# Fitting a minibinder to the strands of a cupin

A glutamate lies among tyrosines and leucines on the β-strands of a bacterial cupin type-2 domain-containing protein, a negative charge beside largely nonpolar neighbors. This protein is the target, and the starting design is a 70-residue minibinder.

Target sequence: MRKTVTLFATTALALTLASGTASATPGSGVAGTILAQKTIGHTDYTLREITVQPGGYTGWHFHDGTLYAYVKAGTLTHNLADCSIDGIFAAGRAFTEKPDQVHIGRNLGTTPLVLEVLYVLPAGSPLSEDAPDPGCGF

Starting binder sequence: QPPFDPEGRRAEISFDPETQALIVRHYRLTDDGPRLTMRMTFHVSPPGAPPDENGNPTLEVDEERFDDDQ

Folding the sequences together gives this model.
């Protein structure tokens, strides 16, 4: 048998101990998949489909560039770091996220929230960067 | 370009220089090969247009869905 244990140990440790910004699911009930990625000049374009289960949420985070988001299904409640809601976006709505603005996305509905998110970032940027919880209590 | 995901989905990003729009085509892999399932056209504000109140380009998205067989 080939030494599957050796490969697993090295790969798993590196992934689980990464101290950098992760593009993995940062919240609760969130999964994402990258459907397209392309670099043109100094800009990375990534399309990611994100699903947020009912009652789920992203973690508090920000991005190093502009995001263009489209709500494919469900309804997104979007909060800024001052705890205010800056938007409630039902299916069919689009919105942008500015760089360096801390926010969280929440699914307060009873059906899955599905987002199509186009990331327009400086080349080599992580898709998101974690931010401290500002203490909104939700 | 990422591979098709476990449900057979992938997308393609292109830029239309004529309209200056970003076009995203979604595909699902079928027995007859990849089939277009959705097209999104991101209309970001044209050069010279004022930004929104937060300094971001304005955005409209046209979305066209195509029926999946079965």
């Amino acid at each position: 048998m080939r030494k599957t244990v050796t490969l697993f140990a090295t790969t798993a440790l590196a992934l689980t101990l990464a101290s950098g910004t992760a593009s993995a699911t940062p919240g609760s009930g969130v999964a994402g998949t990258i459907l397209a990625q392309k670099t043109i000049g100094h800009t990375d374009y990534t399309l990611r489909e994100i699903t947020v289960q009912p009652g789920g949420y992203t973690g508090w985070h920000f991005h190093d560039g502009t995001l263009y988001a489209y709500v494919k299904a469900g309804t997104l409640t979007h909060n800024l770091a001052d705890c205010s809601i800056d938007g409630i976006f039902a299916a069919g709505r689009a919105f942008t996220e500015k760089p360096d603005q801390v926010h969280i996305g929440r699914n307060l509905g009873t059906t899955p929230l599905v987002l199509e998110v186009l990331y327009v970032l400086p080349a080599g940027s992580p898709l998101s960067e974690d931010a401290p919880d500002p203490g909104c209590g939700f | 370009q990422p591979p098709f995901d476990p449900e057979g989905r992938r997308a393609e990003i292109s830029f239309d220089p004529e309209t200056q729009a970003l076009i995203v085509r979604h595909y699902r892999l079928t027995d007859d090969g990849p089939r277009l399932t959705m097209r999104m056209t991101f209309h970001v504000s044209p050069p010279g247009a004022p930004p929104d109140e937060n300094g971001n380009p304005t955005l409209e998205v046209d979305e066209e869905r195509f029926d999946d067989d079965q």

All structures and binding outcomes here are computed by a model, and none is measured.

In the starting complex, the binder's first strand pairs with the target backbone at Leu35. Its other strands cover target Tyr45, Leu47, Tyr68, Tyr70 and Leu118, along with that glutamate, Glu116. Each mutant changes the binder and is compared with the running best, which at first is the starting design.

## 1. p.Arg10His

The p.Arg10His mutant is far less likely to bind, by the model, and is dropped. Binder Arg10, in the first strand, only grazes target Leu35, yet with histidine the binder cannot be placed reliably. So light a contact does not explain the loss.

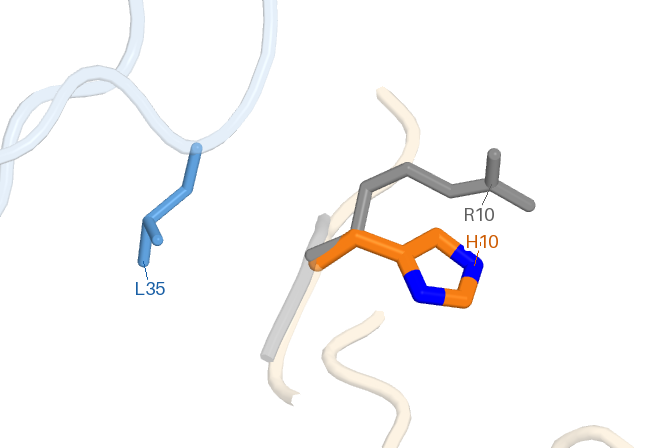
Close-up of p.Arg10His, with the old side chain gray, the new one orange and target Leu35 blue. Each close-up shows one of several predicted models, with close polar atoms joined by dashes; some don't hold up in repeat predictions, and the text doesn't count them.

## 2. p.His26Arg

With p.His26Arg, predicted binding becomes much less likely, so histidine stays. Binder His26 rests against target Glu116 from the second strand. Arginine might seem a natural partner for that acid, but the mutant has no dependable bound arrangement. Its longer side chain may not fit here.

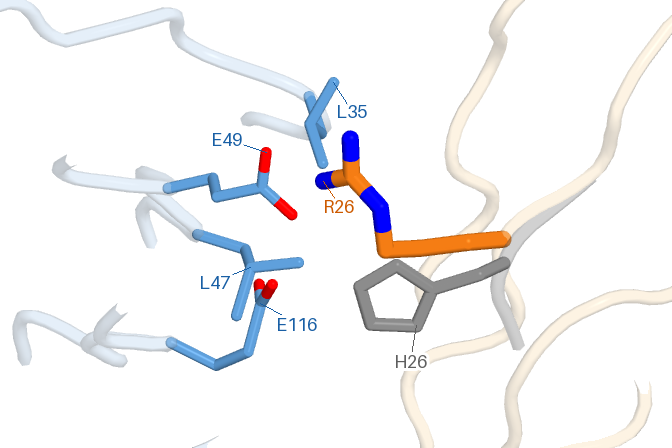
The p.His26Arg mutant laid onto the earlier pose, with target Leu35, Leu47, Glu49 and Glu116.

## 3. p.Asn56Ser

The model finds p.Asn56Ser about as likely to bind as the running best, and it is not adopted. Binder Asn56, in a loop, hydrogen-bonds to target Thr96 and lies against Lys98. Serine merely brushes both, while binder Ile13 gains contact with target Leu118. The loop's hydrogen bond to Thr96 appears dispensable.

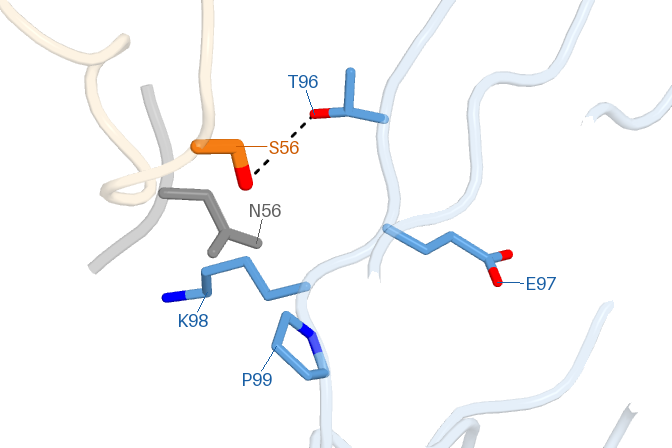
The p.Asn56Ser mutation beside target Thr96, Glu97, Lys98 and Pro99.

## 4. p.Arg10Val

Binding is far less likely in the model after p.Arg10Val, which is discarded. Valine generally suits strands, but replacing arginine's glancing contact with target Leu35 leaves no trustworthy complex. Since histidine also fails, binder Arg10 may supply a charge or structural support that the interface contacts do not reveal.

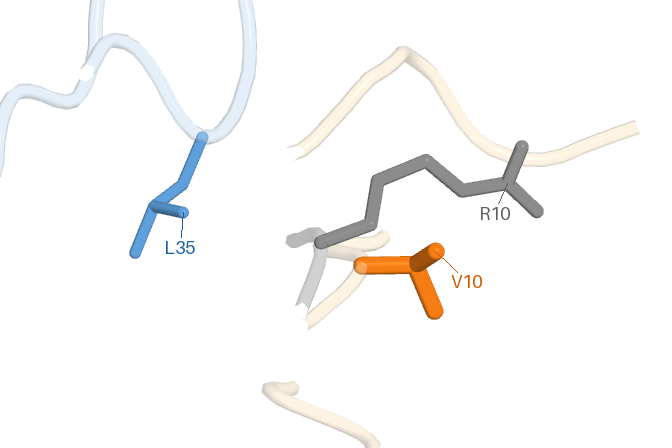
The p.Arg10Val mutant superimposed on the earlier pose, near target Leu35.

## 5. p.Ile13Ser

The p.Ile13Ser mutation makes the design much less likely to bind, by the model, and is rejected. From the first strand, binder Ile13 nestles against target Ala36, Tyr45 and Thr46, while its backbone hydrogen-bonds to Lys38. With serine, the binder's position is uncertain. A small polar side chain probably cannot replace isoleucine's hydrophobic packing.

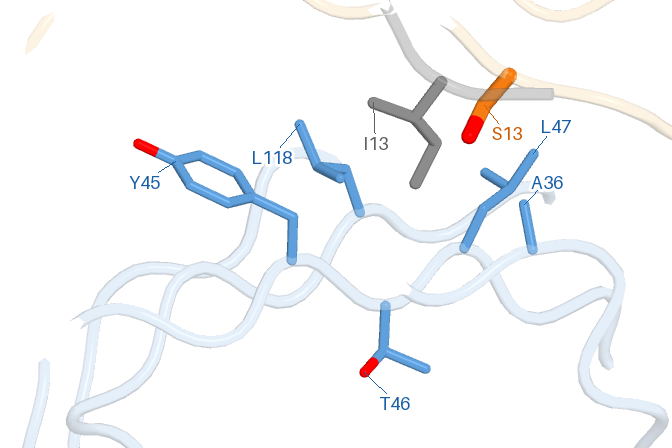
The p.Ile13Ser mutation among target Ala36, Tyr45, Thr46, Leu47 and Leu118.

## 6. p.Met38Arg

The p.Met38Arg mutant is more likely to bind, by the model, and becomes the running best. Binder Met38, in the third strand, lies against target Lys72 and Glu116. Arginine forms a salt bridge with Glu116, which plausibly outweighs its closeness to the positive Lys72.

Other contacts shift too. Binder Ile13 reaches target Leu118, binder Leu22 meets target Tyr68, and binder Asn54 hydrogen-bonds to the backbone of target Asp86. Binder Val24 leaves target Leu47, and binder His26 and Met40 no longer press on Glu116. The contrast with p.His26Arg suggests that a complementary charge helps only from a suitable position.

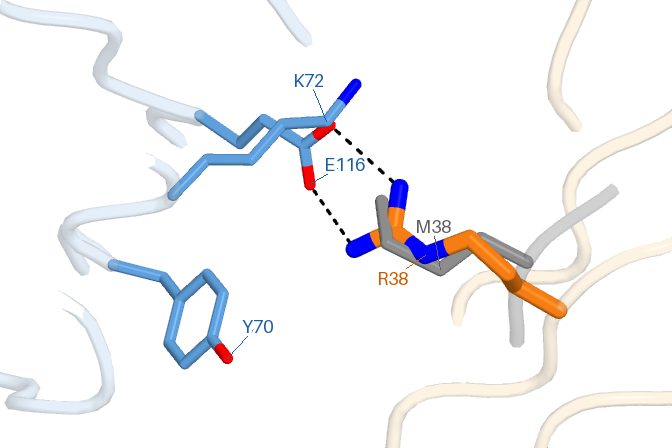
The p.Met38Arg mutation with target Tyr70, Lys72 and Glu116.

## 7. p.Ala11Tyr

Adding p.Ala11Tyr leaves the design far less likely to bind in the prediction, so alanine remains. Binder Ala11 touches target Leu35 from the first strand, and their backbones share a hydrogen bond. The tyrosine mutant finds no convincing placement, perhaps because its large ring keeps the paired strands apart.

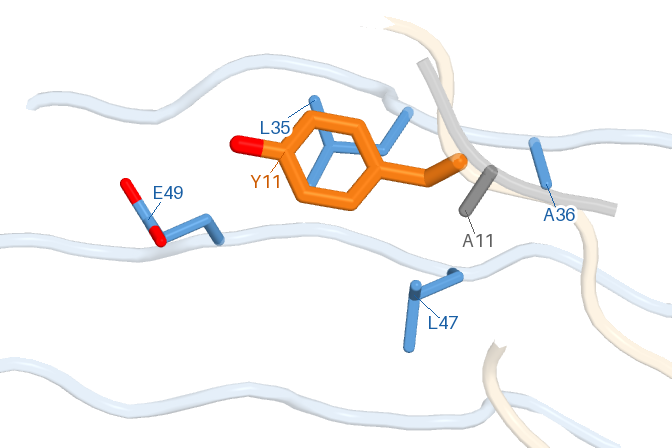
The p.Ala11Tyr mutant laid onto the earlier pose, with target Leu35, Ala36, Leu47 and Glu49.

## 8. p.Arg9Ala

By the model, p.Arg9Ala is much less likely to bind, and it is set aside. Binder Arg9, in the first strand, forms a salt bridge with target Glu49 despite the nearby positive charge of target Lys72. Alanine removes both attraction and repulsion, and no reliable complex emerges. The attraction seems to matter more.

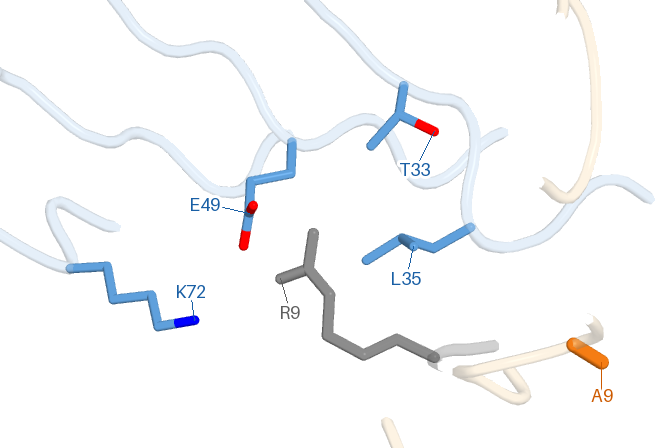
The p.Arg9Ala mutant overlaid on the earlier pose, with target Thr33, Leu35, Glu49 and Lys72.

## 9. p.Val44Ile

The p.Val44Ile mutation leaves the modelled likelihood of binding about the same, and valine is retained. Either side chain meets target Tyr68 from the binder's third strand, although in the mutant binder Leu22 loses touch with that ring. The extra carbon brings no evident advantage.

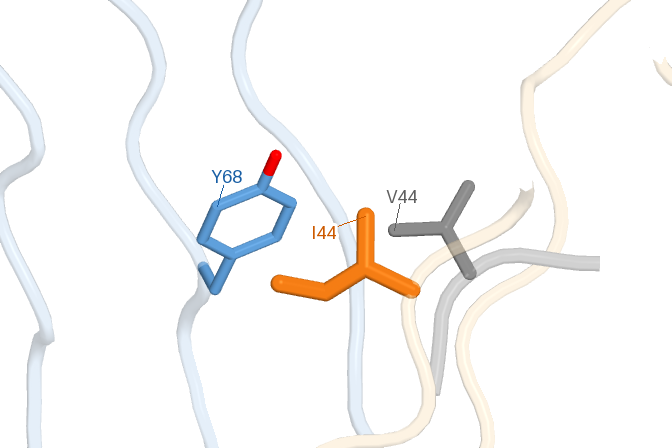
The p.Val44Ile mutation next to target Tyr68.

## 10. p.Arg9Lys

With p.Arg9Lys, the design is far less likely to bind, by the model, and arginine stays. Lysine preserves the charge that pairs with target Glu49, yet the binder has no credible docked position. Taken with the alanine result, this suggests that the salt bridge depends on arginine's reach or its flat, hydrogen-bonding guanidinium group.

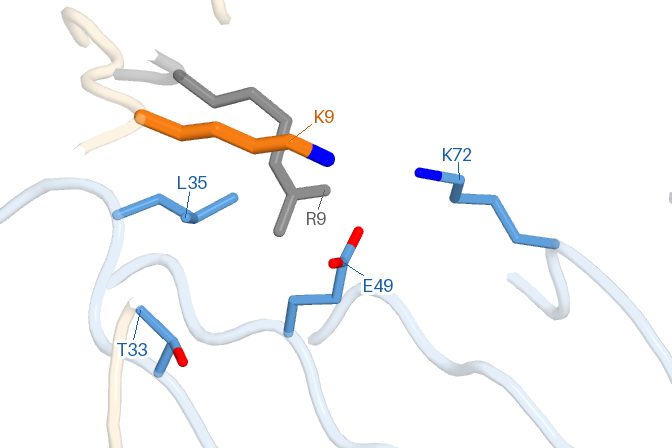
The p.Arg9Lys mutation with target Thr33, Leu35, Glu49 and Lys72.

## 11. p.Asp5Tyr

The model makes p.Asp5Tyr much less likely to bind, and the mutation is dropped. Binder Asp5 sits in a loop and only skims target Thr33 and Leu35, while the tyrosine mutant cannot be positioned with confidence. These contacts offer no explanation, though aspartate may help shape the loop.

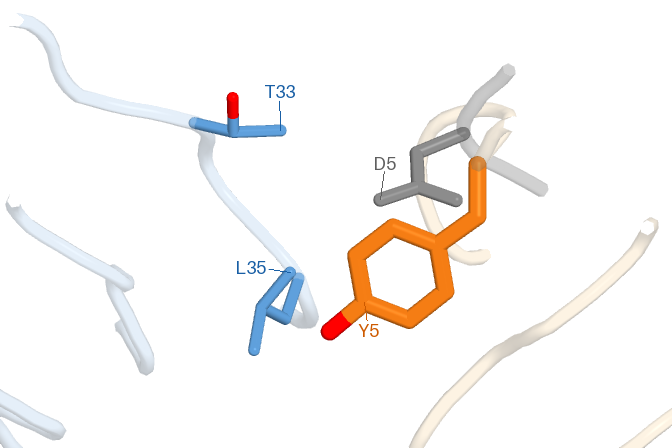
The p.Asp5Tyr mutation near target Thr33 and Leu35.

## 12. p.Met40Gln

Adding p.Met40Gln makes the design more likely to bind in the model, so it joins p.Met38Arg in the running best. Binder Met40, in the third strand, leans on target Tyr70, whereas glutamine hydrogen-bonds to target Glu116. Its amide probably suits the acid by providing a polar partner alongside binder Arg38.

Elsewhere, the backbone of binder Pro57 gains a hydrogen bond to target Thr96. Binder Glu63 also comes close to Glu116, a possible repulsion that does not cancel the predicted gain.

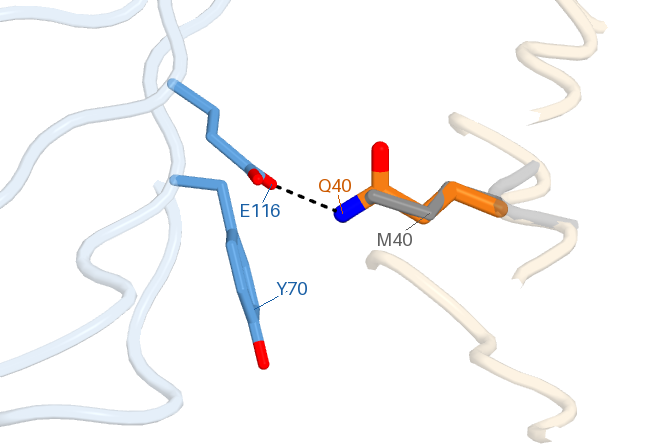
The p.Met40Gln mutation with target Tyr70 and Glu116.

## 13. p.Ile13Phe

The p.Ile13Phe mutant is predicted to be far less likely to bind and is not kept. Like isoleucine, phenylalanine contacts target Ala36, Tyr45 and Leu118, but it trades Thr46 for Gln37 and loses the backbone hydrogen bond to Lys38.

Binder Leu22 also parts from target Tyr45 and Tyr68, and binder Phe42 from Tyr68, although binder Asn56 gains contact with target Thr96. The ring appears to disturb neighboring packing, so shape probably matters here as well as hydrophobicity.

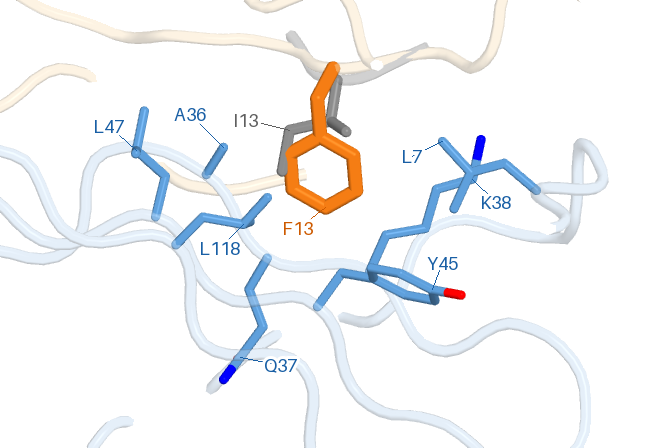
The p.Ile13Phe mutation, with the old binder laid onto the new pose, among target residues including Ala36, Gln37, Lys38, Tyr45 and Leu118.

## 14. p.Leu22Phe

With p.Leu22Phe, binding is more likely, by the model, and the mutation is carried forward. Binder Leu22, in the second strand, contacts target Tyr45, Tyr68 and Leu118, and phenylalanine keeps the same partners. Binder Val24 regains target Leu47, and binder Phe42 adds target Tyr70. The larger ring probably fills this tyrosine-lined patch more fully, without the disruption it causes at binder position 13.

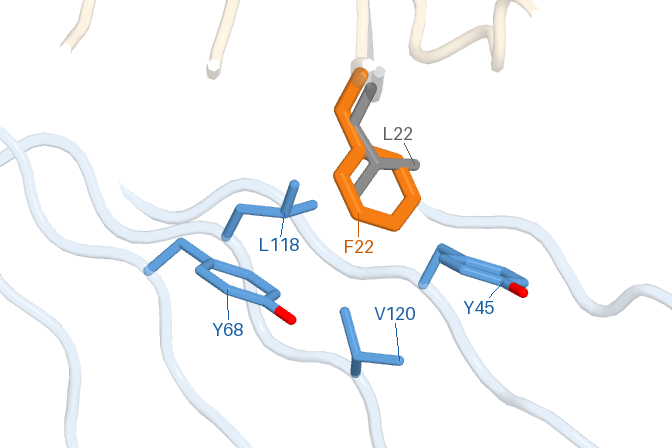
The p.Leu22Phe mutation among target Tyr45, Tyr68, Leu118 and Val120.

## 15. p.Gln1Ser

The computed likelihood of binding hardly moves with p.Gln1Ser, so the running best stands. Binder Gln1, at the start of the chain, lightly touches target Leu35, Ala36 and Gln37, while serine grazes only Gln37. Binder Asn56 loses a hydrogen bond it has by now formed with target Lys98. Neither change appears important.

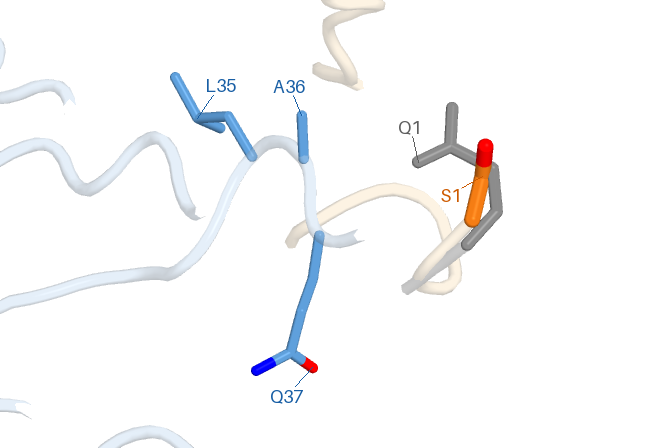
The p.Gln1Ser mutation beside target Leu35, Ala36 and Gln37.

## 16. p.Ile13Lys

After p.Ile13Lys, the design is much less likely to bind, by the model, and isoleucine is retained. In the running best, binder Ile13 fits among target Ala36, Tyr45, Thr46, Leu47 and Leu118, with its backbone bonded to Lys38. Lysine yields no well-defined complex, plausibly because burying a charge in these largely nonpolar surroundings is costly.

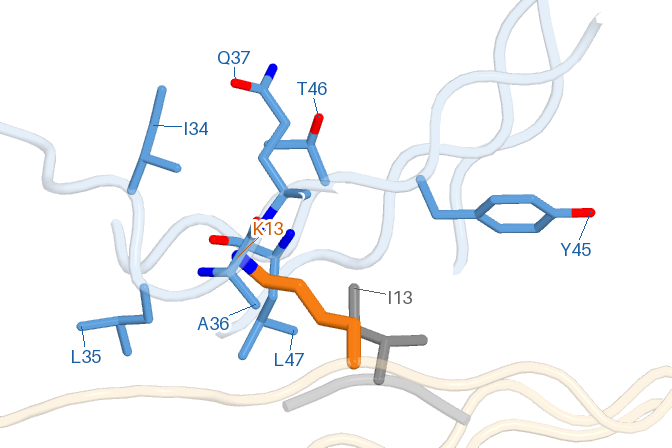
The p.Ile13Lys mutant laid onto the earlier pose, with target residues including Ala36, Tyr45, Thr46 and Leu47.

## 17. p.Pro2Met

The p.Pro2Met mutant is about equally likely to bind in the model and is not taken up. Binder Pro2, in the opening loop, lies along target Ile34, Leu35, Ala36 and Gln37. Methionine keeps all but Leu35, and binder Asn56 loses its hydrogen bond to target Lys98. Proline's rigid ring seems unnecessary here.

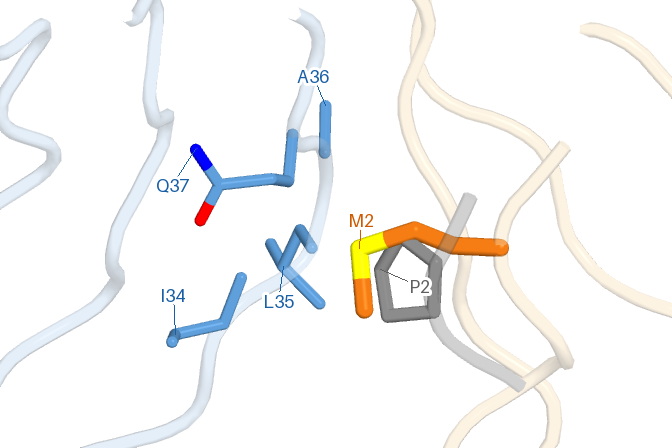
The p.Pro2Met mutation with target Ile34, Leu35, Ala36 and Gln37.

## What this target wants from a binder

The overall best design is p.Met38Arg/p.Met40Gln/p.Leu22Phe. By the model, it is far more likely to bind than the starting design, and its interface is predicted with confidence.

Final binder sequence: QPPFDPEGRRAEISFDPETQAFIVRHYRLTDDGPRLTRRQTFHVSPPGAPPDENGNPTLEVDEERFDDDQ

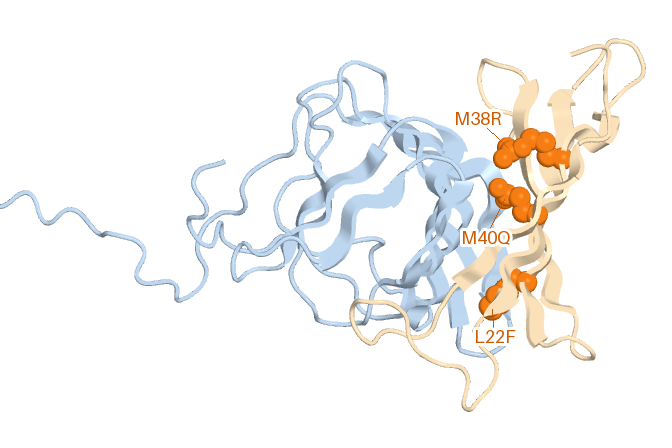
The whole final complex, with the target pale blue, the binder pale orange and the side chains of p.Met38Arg/p.Met40Gln/p.Leu22Phe as orange spheres.

The predictions favor a closely fitted first strand in the binder: arginine at position 9 for target Glu49, a small residue like alanine at 11 for pairing with target Leu35, and a branched, hydrophobic isoleucine at 13. They favor phenylalanine at binder position 22, against target Tyr45, Tyr68 and Leu118. Binder Phe42, Val44, Leu59 and Val61 extend the nonpolar cover over target Tyr68 and Tyr70, though among these only position 44 is tested.

Around target Glu116, the predictions prefer polar partners to methionine, with arginine at binder position 38 and glutamine at 40. Binder positions 1, 2, 44 and 56 tolerate the substitutions tried, without gain.

The predictions argue against serine, lysine or phenylalanine at binder position 13, a bulky ring at 11, arginine at 26, and even a conservative lysine at 9. They also favor keeping binder Asp5 and Arg10, whose faint contacts with the target give no warning of their sensitivity.